Student: The target is a glutaredoxin domain-containing protein from saccharomyceta.

Target sequence: MRVRILAVFSKSTCPYCRAAKSLLREKGASFHVVELDQVANVIDDGPEIQAALAELTGQRTVPNIFINKKHIGGNSDLQAKKKELPDLLKEAGAV

Starting minibinder: DDDVLDAFWEIIQAIEEAIVEAYEKGLLDERIKRRLRENYRRLIVLYIQPLLSGEPDDEEEKDFFRAAKEILRIIEDAAEKQ

Predicted structure:
Amino acid sequence: MRVRILAVFSKSTCPYCRAAKSLLREKGASFHVVELDQVANVIDDGPEIQAALAELTGQRTVPNIFINKKHIGGNSDLQAKKKELPDLLKEAGAV
Amino acid sequence: DDDVLDAFWEIIQAIEEAIVEAYEKGLLDERIKRRLRENYRRLIVLYIQPLLSGEPDDEEEKDFFRAAKEILRIIEDAAEKQ
Repeated sequence: MRVRILAVFSKSTCPYCRAAKSLLREKGASFHVVELDQVANVIDDGPEIQAALAELTGQRTVPNIFINKKHIGGNSDLQAKKKELPDLLKEAGAV
Repeated sequence: DDDVLDAFWEIIQAIEEAIVEAYEKGLLDERIKRRLRENYRRLIVLYIQPLLSGEPDDEEEKDFFRAAKEILRIIEDAAEKQ
């Protein structure tokens, strides 16, 4: 499934990450997911990746959400944009 | 298939799978893990930047593929010593 300019940095065990992904899926979006816990226990890179997110966006935590060249923020920020989301997703080519 | 961000994401997925497989095969010591961390961090940073700015420039794209190739080379070298 191809997704343009919509990405969620996530941890697979995180309830807020699941909520953000669920909302996007309910709206019919296709999006990239990068699960930070996929390799974190293997090469111990979790703190470094979250530090990079903080440096580039101001947010260390997951979910860390990007739509159409904008840093949206976390789950609460996404949920607050629920009314705007259909238009945002259409503009991003995600629907 | 020409979307650069889709290609970057697909490469990250493949690289993550390769790292996990190498770990499961017992190929990763601490020296190898450190080299993988350095290159994987570079991949992720080079993916985040165009999420905010749009397309990567030619040098950023080359750097992304170079980091990916280095990860695969590290794993292949480790596997050849088995």

Tutor: The structures and binding effects we discuss may be plausible, but all are computed and none is measured.

Student: What does the binder replacement Glu16→Phe do?

Tutor: It brings a large predicted loss. Phenylalanine lies against target Gln38 and Val39, as glutamate did, but binder Ile19 loses target Val39, and binder Tyr40 and Arg41 also give up contacts. The rigid ring may displace its neighbours without finding new partners.

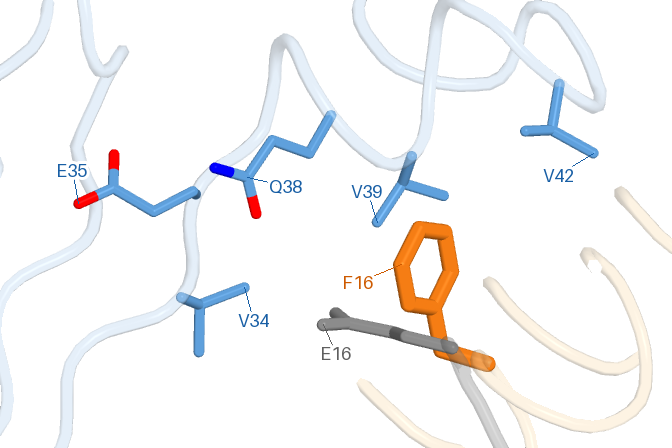
Glu16→Phe near target Gln38 and Val39, with the old side chain gray, the new one orange and target residues blue. Here and below, any dashes link polar atoms that lie close in one sampled model; the text follows the consensus of the predictions, so the two can differ.

Student: And Ile44→Phe, in the binder's second helix?

Tutor: That scores below the starting design. Isoleucine rests on target Ile49; phenylalanine keeps that contact and reaches target Phe9 and Val34, while binder Arg41 loses target Ile49. The chemistry suits these nonpolar partners, so the ring's shape may be the difficulty.

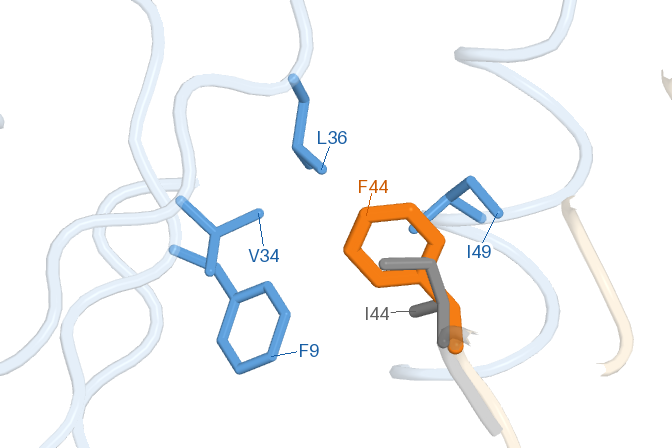
Ile44→Phe with target Phe9, Val34 and Ile49.

Student: What about Arg37→Phe + Leu51→Ser?

Tutor: The pair scores far below the start, and no reliable bound arrangement emerges. Binder Arg37 had hydrogen-bonded to the backbone of target Ile43, while binder Leu51 sat against target Ala7, Phe9 and Phe66. Phenylalanine cannot make that bond, and serine is small and polar. Either could be responsible.

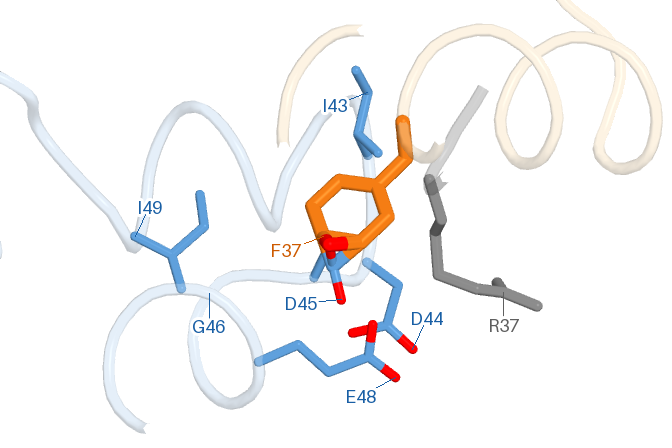
Arg37→Phe with target Ile43, Asp44 and Asp45.

Student: How does Leu5→Val + Trp9→Tyr fare?

Tutor: It gives a predicted gain and becomes the running best. Binder Leu5 only grazed target His32, whereas valine meets target Ile5. Binder Tyr9 keeps tryptophan's contact with target His32 and its hydrogen bond to the target Val33 backbone, and now also lies along target Val33 and Val34. The smaller side chains may seat the first helix more snugly, though neither can be credited alone.

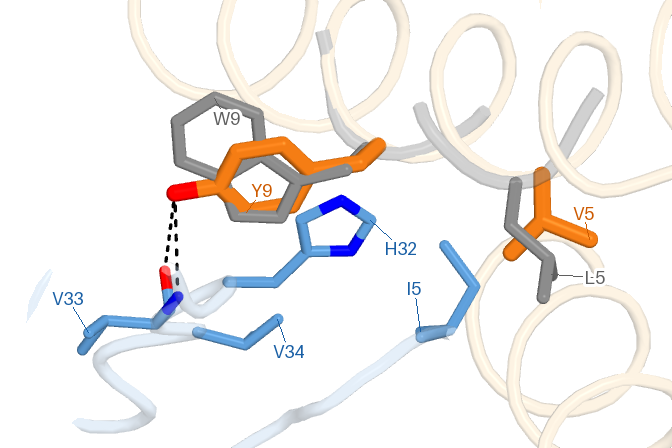
Leu5→Val + Trp9→Tyr with target Ile5, His32, Val33 and Val34.

Student: With those carried forward, what does Asp3→Tyr do?

Tutor: The prediction is essentially unchanged, so the running best stays. Aspartate, in the binder's opening loop, formed a salt bridge with target Arg2, and tyrosine finds no lasting partner. That bridge seems to contribute little, as is common for exposed charge pairs.

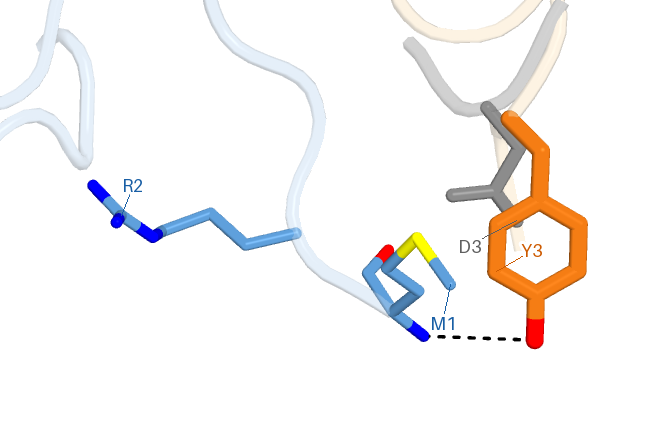
Asp3→Tyr with target Met1 and Arg2.

Student: What happens with Glu16→Tyr?

Tutor: It is predicted to bind much more weakly than the running best. Tyrosine keeps target Val39 but loses target Gln38. Binder Ile19 again leaves target Val39, and binder Gln13 loses a hydrogen bond to the target Val33 backbone. As with phenylalanine, a ring here appears to unsettle the first helix.

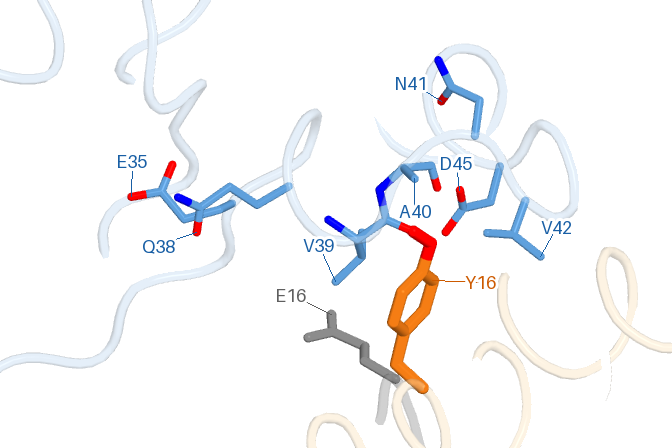
Glu16→Tyr with target Gln38, Val39 and Asp45.

Student: And Tyr40→Val + Leu51→Gln?

Tutor: This step shows a large predicted loss. Binder Tyr40 spanned target Val39, Ile43, Asp45 and Ile49, and valine reaches only Asp45. Binder Gln51 gives up leucine's nonpolar contacts, making instead a backbone-to-backbone hydrogen bond with target Lys70. Both sites lose hydrophobic burial, which probably matters, but their shares cannot be separated.

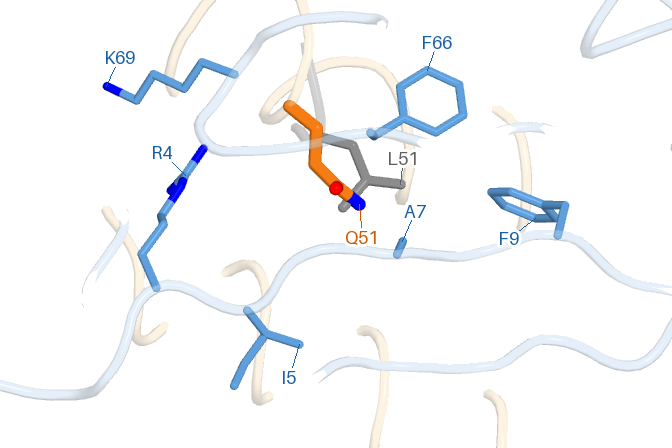
Leu51→Gln with target Ile5, Ala7, Phe9 and Phe66.

Student: What does Val20→Leu do in the first helix?

Tutor: It scores below the running best. Valine merely brushed the target, while leucine presses on target Val39 and Val42, and new salt bridges form elsewhere. However, binder Tyr9, Gln13 and Glu16 lose contacts with target Val34, Val33 and Gln38, respectively. The longer side chain may lever the helix away.

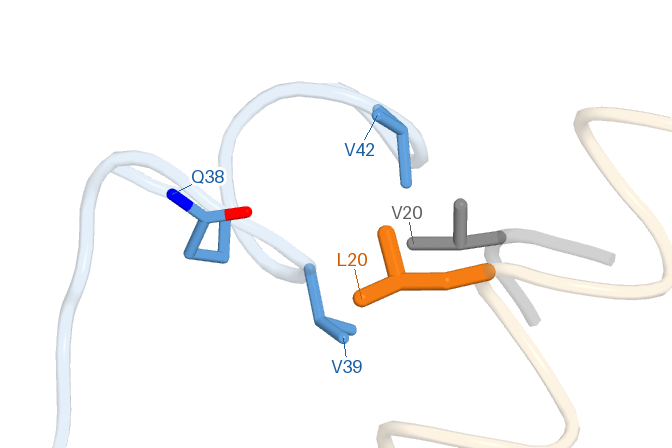
Val20→Leu with target Gln38, Val39 and Val42.

Student: And next door, Ile19→Val?

Tutor: That design is predicted to bind worse. Isoleucine nestles against target Val39 and Ile43, which valine, a carbon shorter, hardly reaches. Binder Tyr40 also loses target Ile43. This nonpolar cluster seems to need isoleucine's full length.

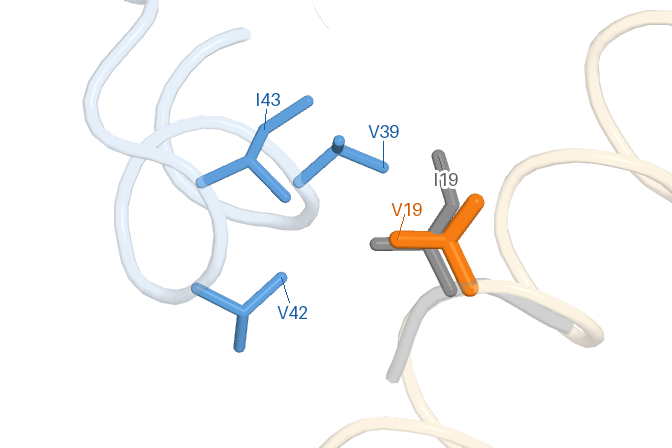
Ile19→Val with target Val39, Val42 and Ile43.

Student: What about Leu51→Glu by itself?

Tutor: The predicted loss is large. Leucine covered target Ile5, Ala7, Phe9 and Phe66; glutamate retains only Ile5, and binder Leu52 loses target His71. Burying a charge against this oily surface is likely costly. With a lone replacement, we can now say position 51 matters in its own right.

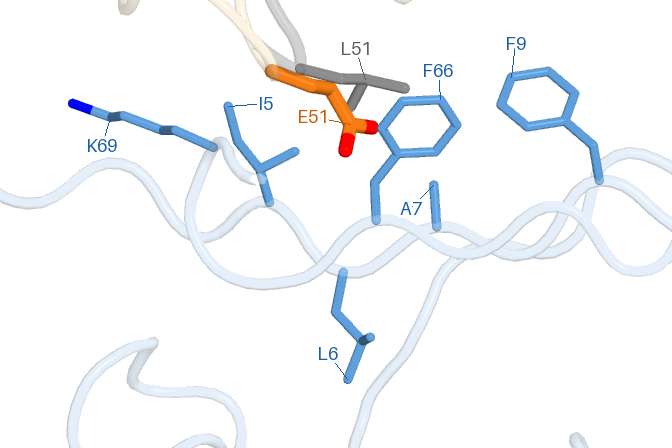
Leu51→Glu with target Ile5, Ala7, Phe9 and Phe66.

Student: How does Tyr47→His turn out?

Tutor: It scores far below the running best. Tyrosine lay against target Phe9, His32 and Val34 and hydrogen-bonded to that His32. Histidine keeps only target Phe9. It is aromatic too, but apparently too short to supply both the coverage and the hydrogen bond.

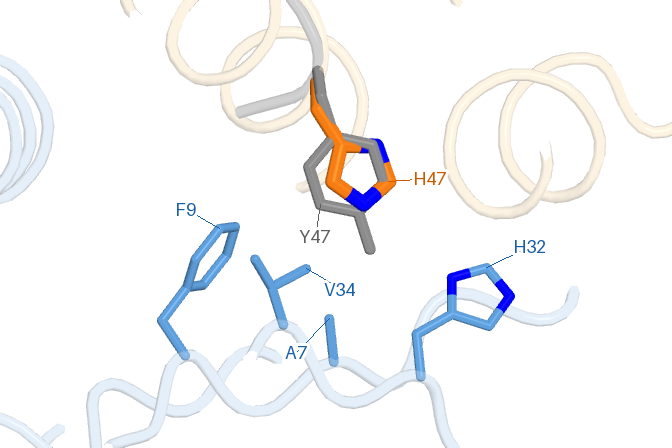
Tyr47→His with target Phe9, His32 and Val34.

Student: And Arg41→Lys + Leu52→Tyr?

Tutor: Together they are predicted to bind more weakly. Binder Lys41 still touches target Ile49 but lacks arginine's salt bridge with target Glu55. Binder Tyr52 keeps target Phe66 but loses target His71, and binder Ile48 comes away from that Phe66. The lost bridge, the bulkier ring or both could account for it.

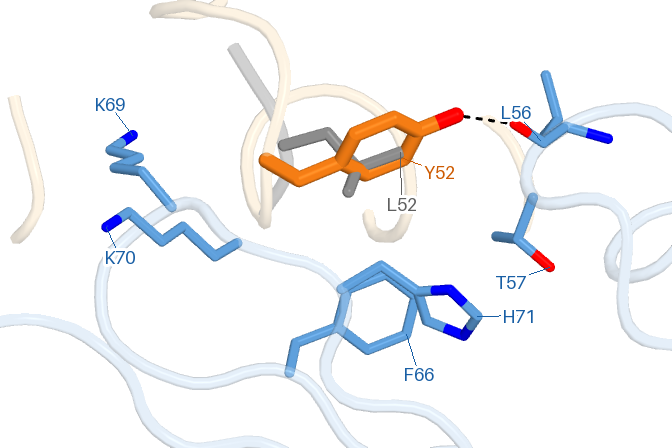
Leu52→Tyr with target Phe66 and His71.

Student: What does Ser53→Thr do?

Tutor: It is predicted to bind more tightly and becomes the running best. Serine had no consistent partner, and threonine only skims target Lys69. Elsewhere, binder Asp3 pairs with target Arg4 and binder Val5 meets target His32, but the hydrogen bonds to the target Val33 backbone disappear and binder Glu16 nears the like-charged target Asp45. These contacts do not clearly explain the gain.

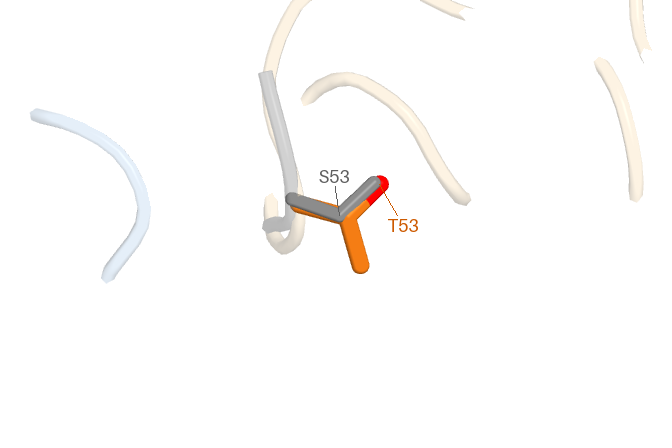
Ser53→Thr, with no target residue near enough to be drawn.

Student: Keeping that threonine, what about Arg37→Asp?

Tutor: A large predicted loss follows. Arginine hydrogen-bonded to the target Ile43 backbone, formed a salt bridge with target Asp44 and leaned on target Glu48. Aspartate does none of this and puts a negative charge near target Asp45 and Glu48. Attraction to this acidic stretch probably turns into repulsion.

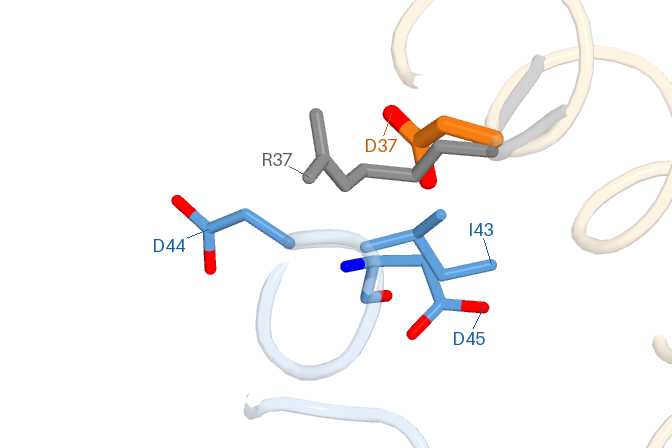
Arg37→Asp with target Ile43, Asp44 and Asp45, the old binder overlaid on the new pose.

Student: And Leu28→Phe, in the loop after the binder's first helix?

Tutor: It scores below the running best. Phenylalanine makes fuller contact with target Val42 than leucine's glancing touch. Farther off, though, binder Val5, Ile48 and Gln49 lose contacts with target His32, Ala52 and Leu56, respectively. Extra bulk at this edge may tilt the whole binder.

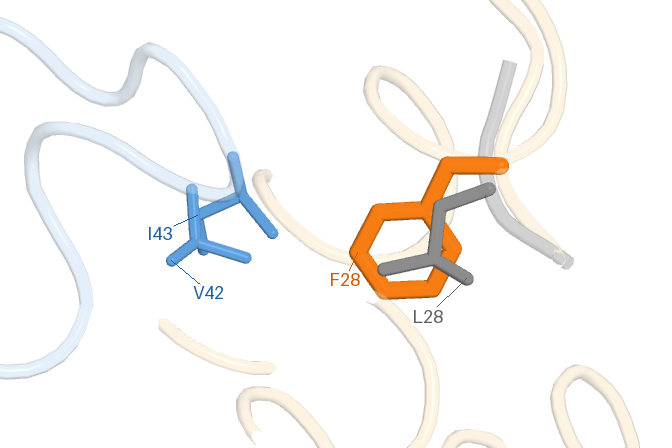
Leu28→Phe with target Val42 and Ile43, the old binder overlaid on the new pose.

Student: What comes of Asp6→Gly + Leu51→Lys?

Tutor: That design is predicted to bind far worse. Glycine removes binder Asp6's salt bridge with target Arg4 and its hydrogen bond to target His32, and may loosen the helix. Binder Lys51 keeps target Phe66 and hydrogen-bonds to the target Arg4 backbone, but abandons target Ala7 and Phe9. This fits the other polar replacements at position 51, although glycine may share the blame.

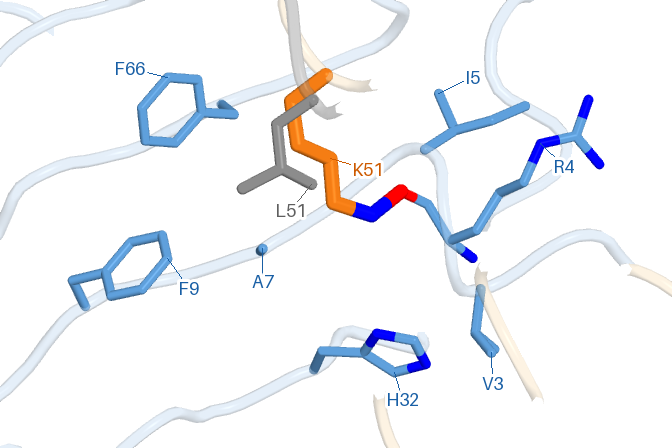
Leu51→Lys with target Arg4, Ala7, Phe9 and Phe66.

Student: And Asp3→Glu + Glu16→Lys?

Tutor: The pair scores far below the running best. Binder Glu3 loses aspartate's salt bridge with target Arg4. Binder Lys16 removes the like-charge pairing with target Asp45, hydrogen-bonds to target Gln38 and touches target Val39, yet binder Arg37 loses its bridge to target Asp44. The local contacts explain little. Earlier steps make position 16 the likelier cause, but this one does not isolate it.

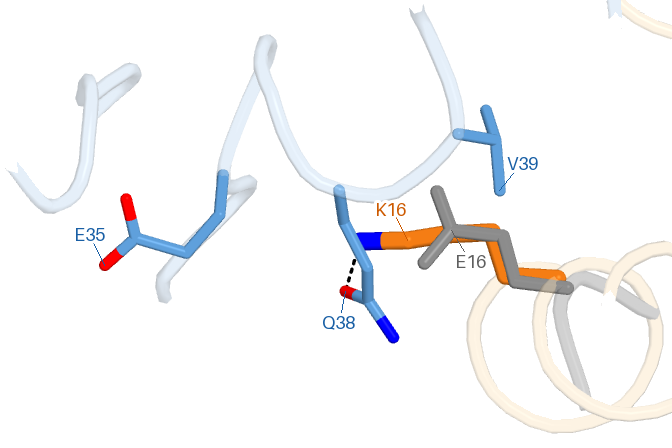
Glu16→Lys with target Glu35, Gln38 and Val39, the old binder overlaid on the new pose.

Student: Which design is best overall?

Tutor: The one carrying Leu5→Val + Trp9→Tyr + Ser53→Thr. It scores far above the start, and its interface is predicted with confidence.

Its sequence: DDDVVDAFYEIIQAIEEAIVEAYEKGLLDERIKRRLRENYRRLIVLYIQPLLTGEPDDEEEKDFFRAAKEILRIIEDAAEKQ

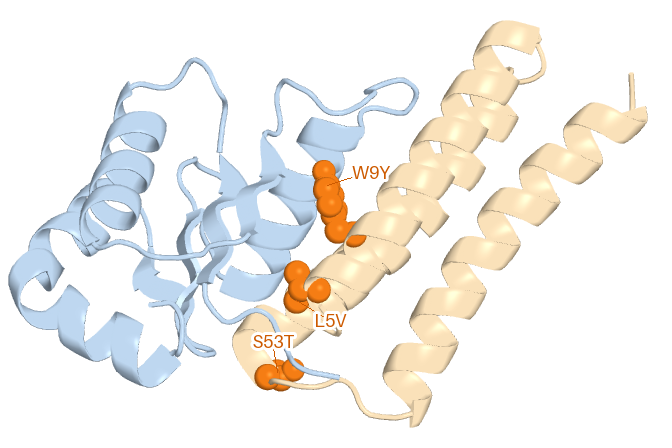
The whole final complex, target pale blue and binder pale orange, with side chains that differ from the start as orange spheres.

Student: So what does this target want from a binder?

Tutor: The predictions favor well-fitted nonpolar side chains over the target's strands and neighbouring helix. Binder Leu51 covers target Ala7, Phe9 and Phe66, supported by binder Ile44, Ile48 and Leu52. Binder Tyr47 offers a ring to target Phe9 and a hydrogen bond to target His32.

At the target loop around Val42 and Ile43, they favor binder Ile19 at its full length and the positive binder Arg37 facing acidic target Asp44 and Glu48. Binder Tyr40 and Asp6 make plausible supporting contacts, though neither is tested alone. Val5 with Tyr9 is favored in the binder's first helix, as is Thr53 at the rim, while binder position 3 looks tolerant.

The predictions disfavor polar or charged side chains at binder position 51, an acid at 37, shorter side chains at 19 and 47, and extra bulk at 20, 28 and 44. Binder Glu16 is best kept, and rings there avoided. Throughout, a new local contact is a poor guide when contacts elsewhere are lost.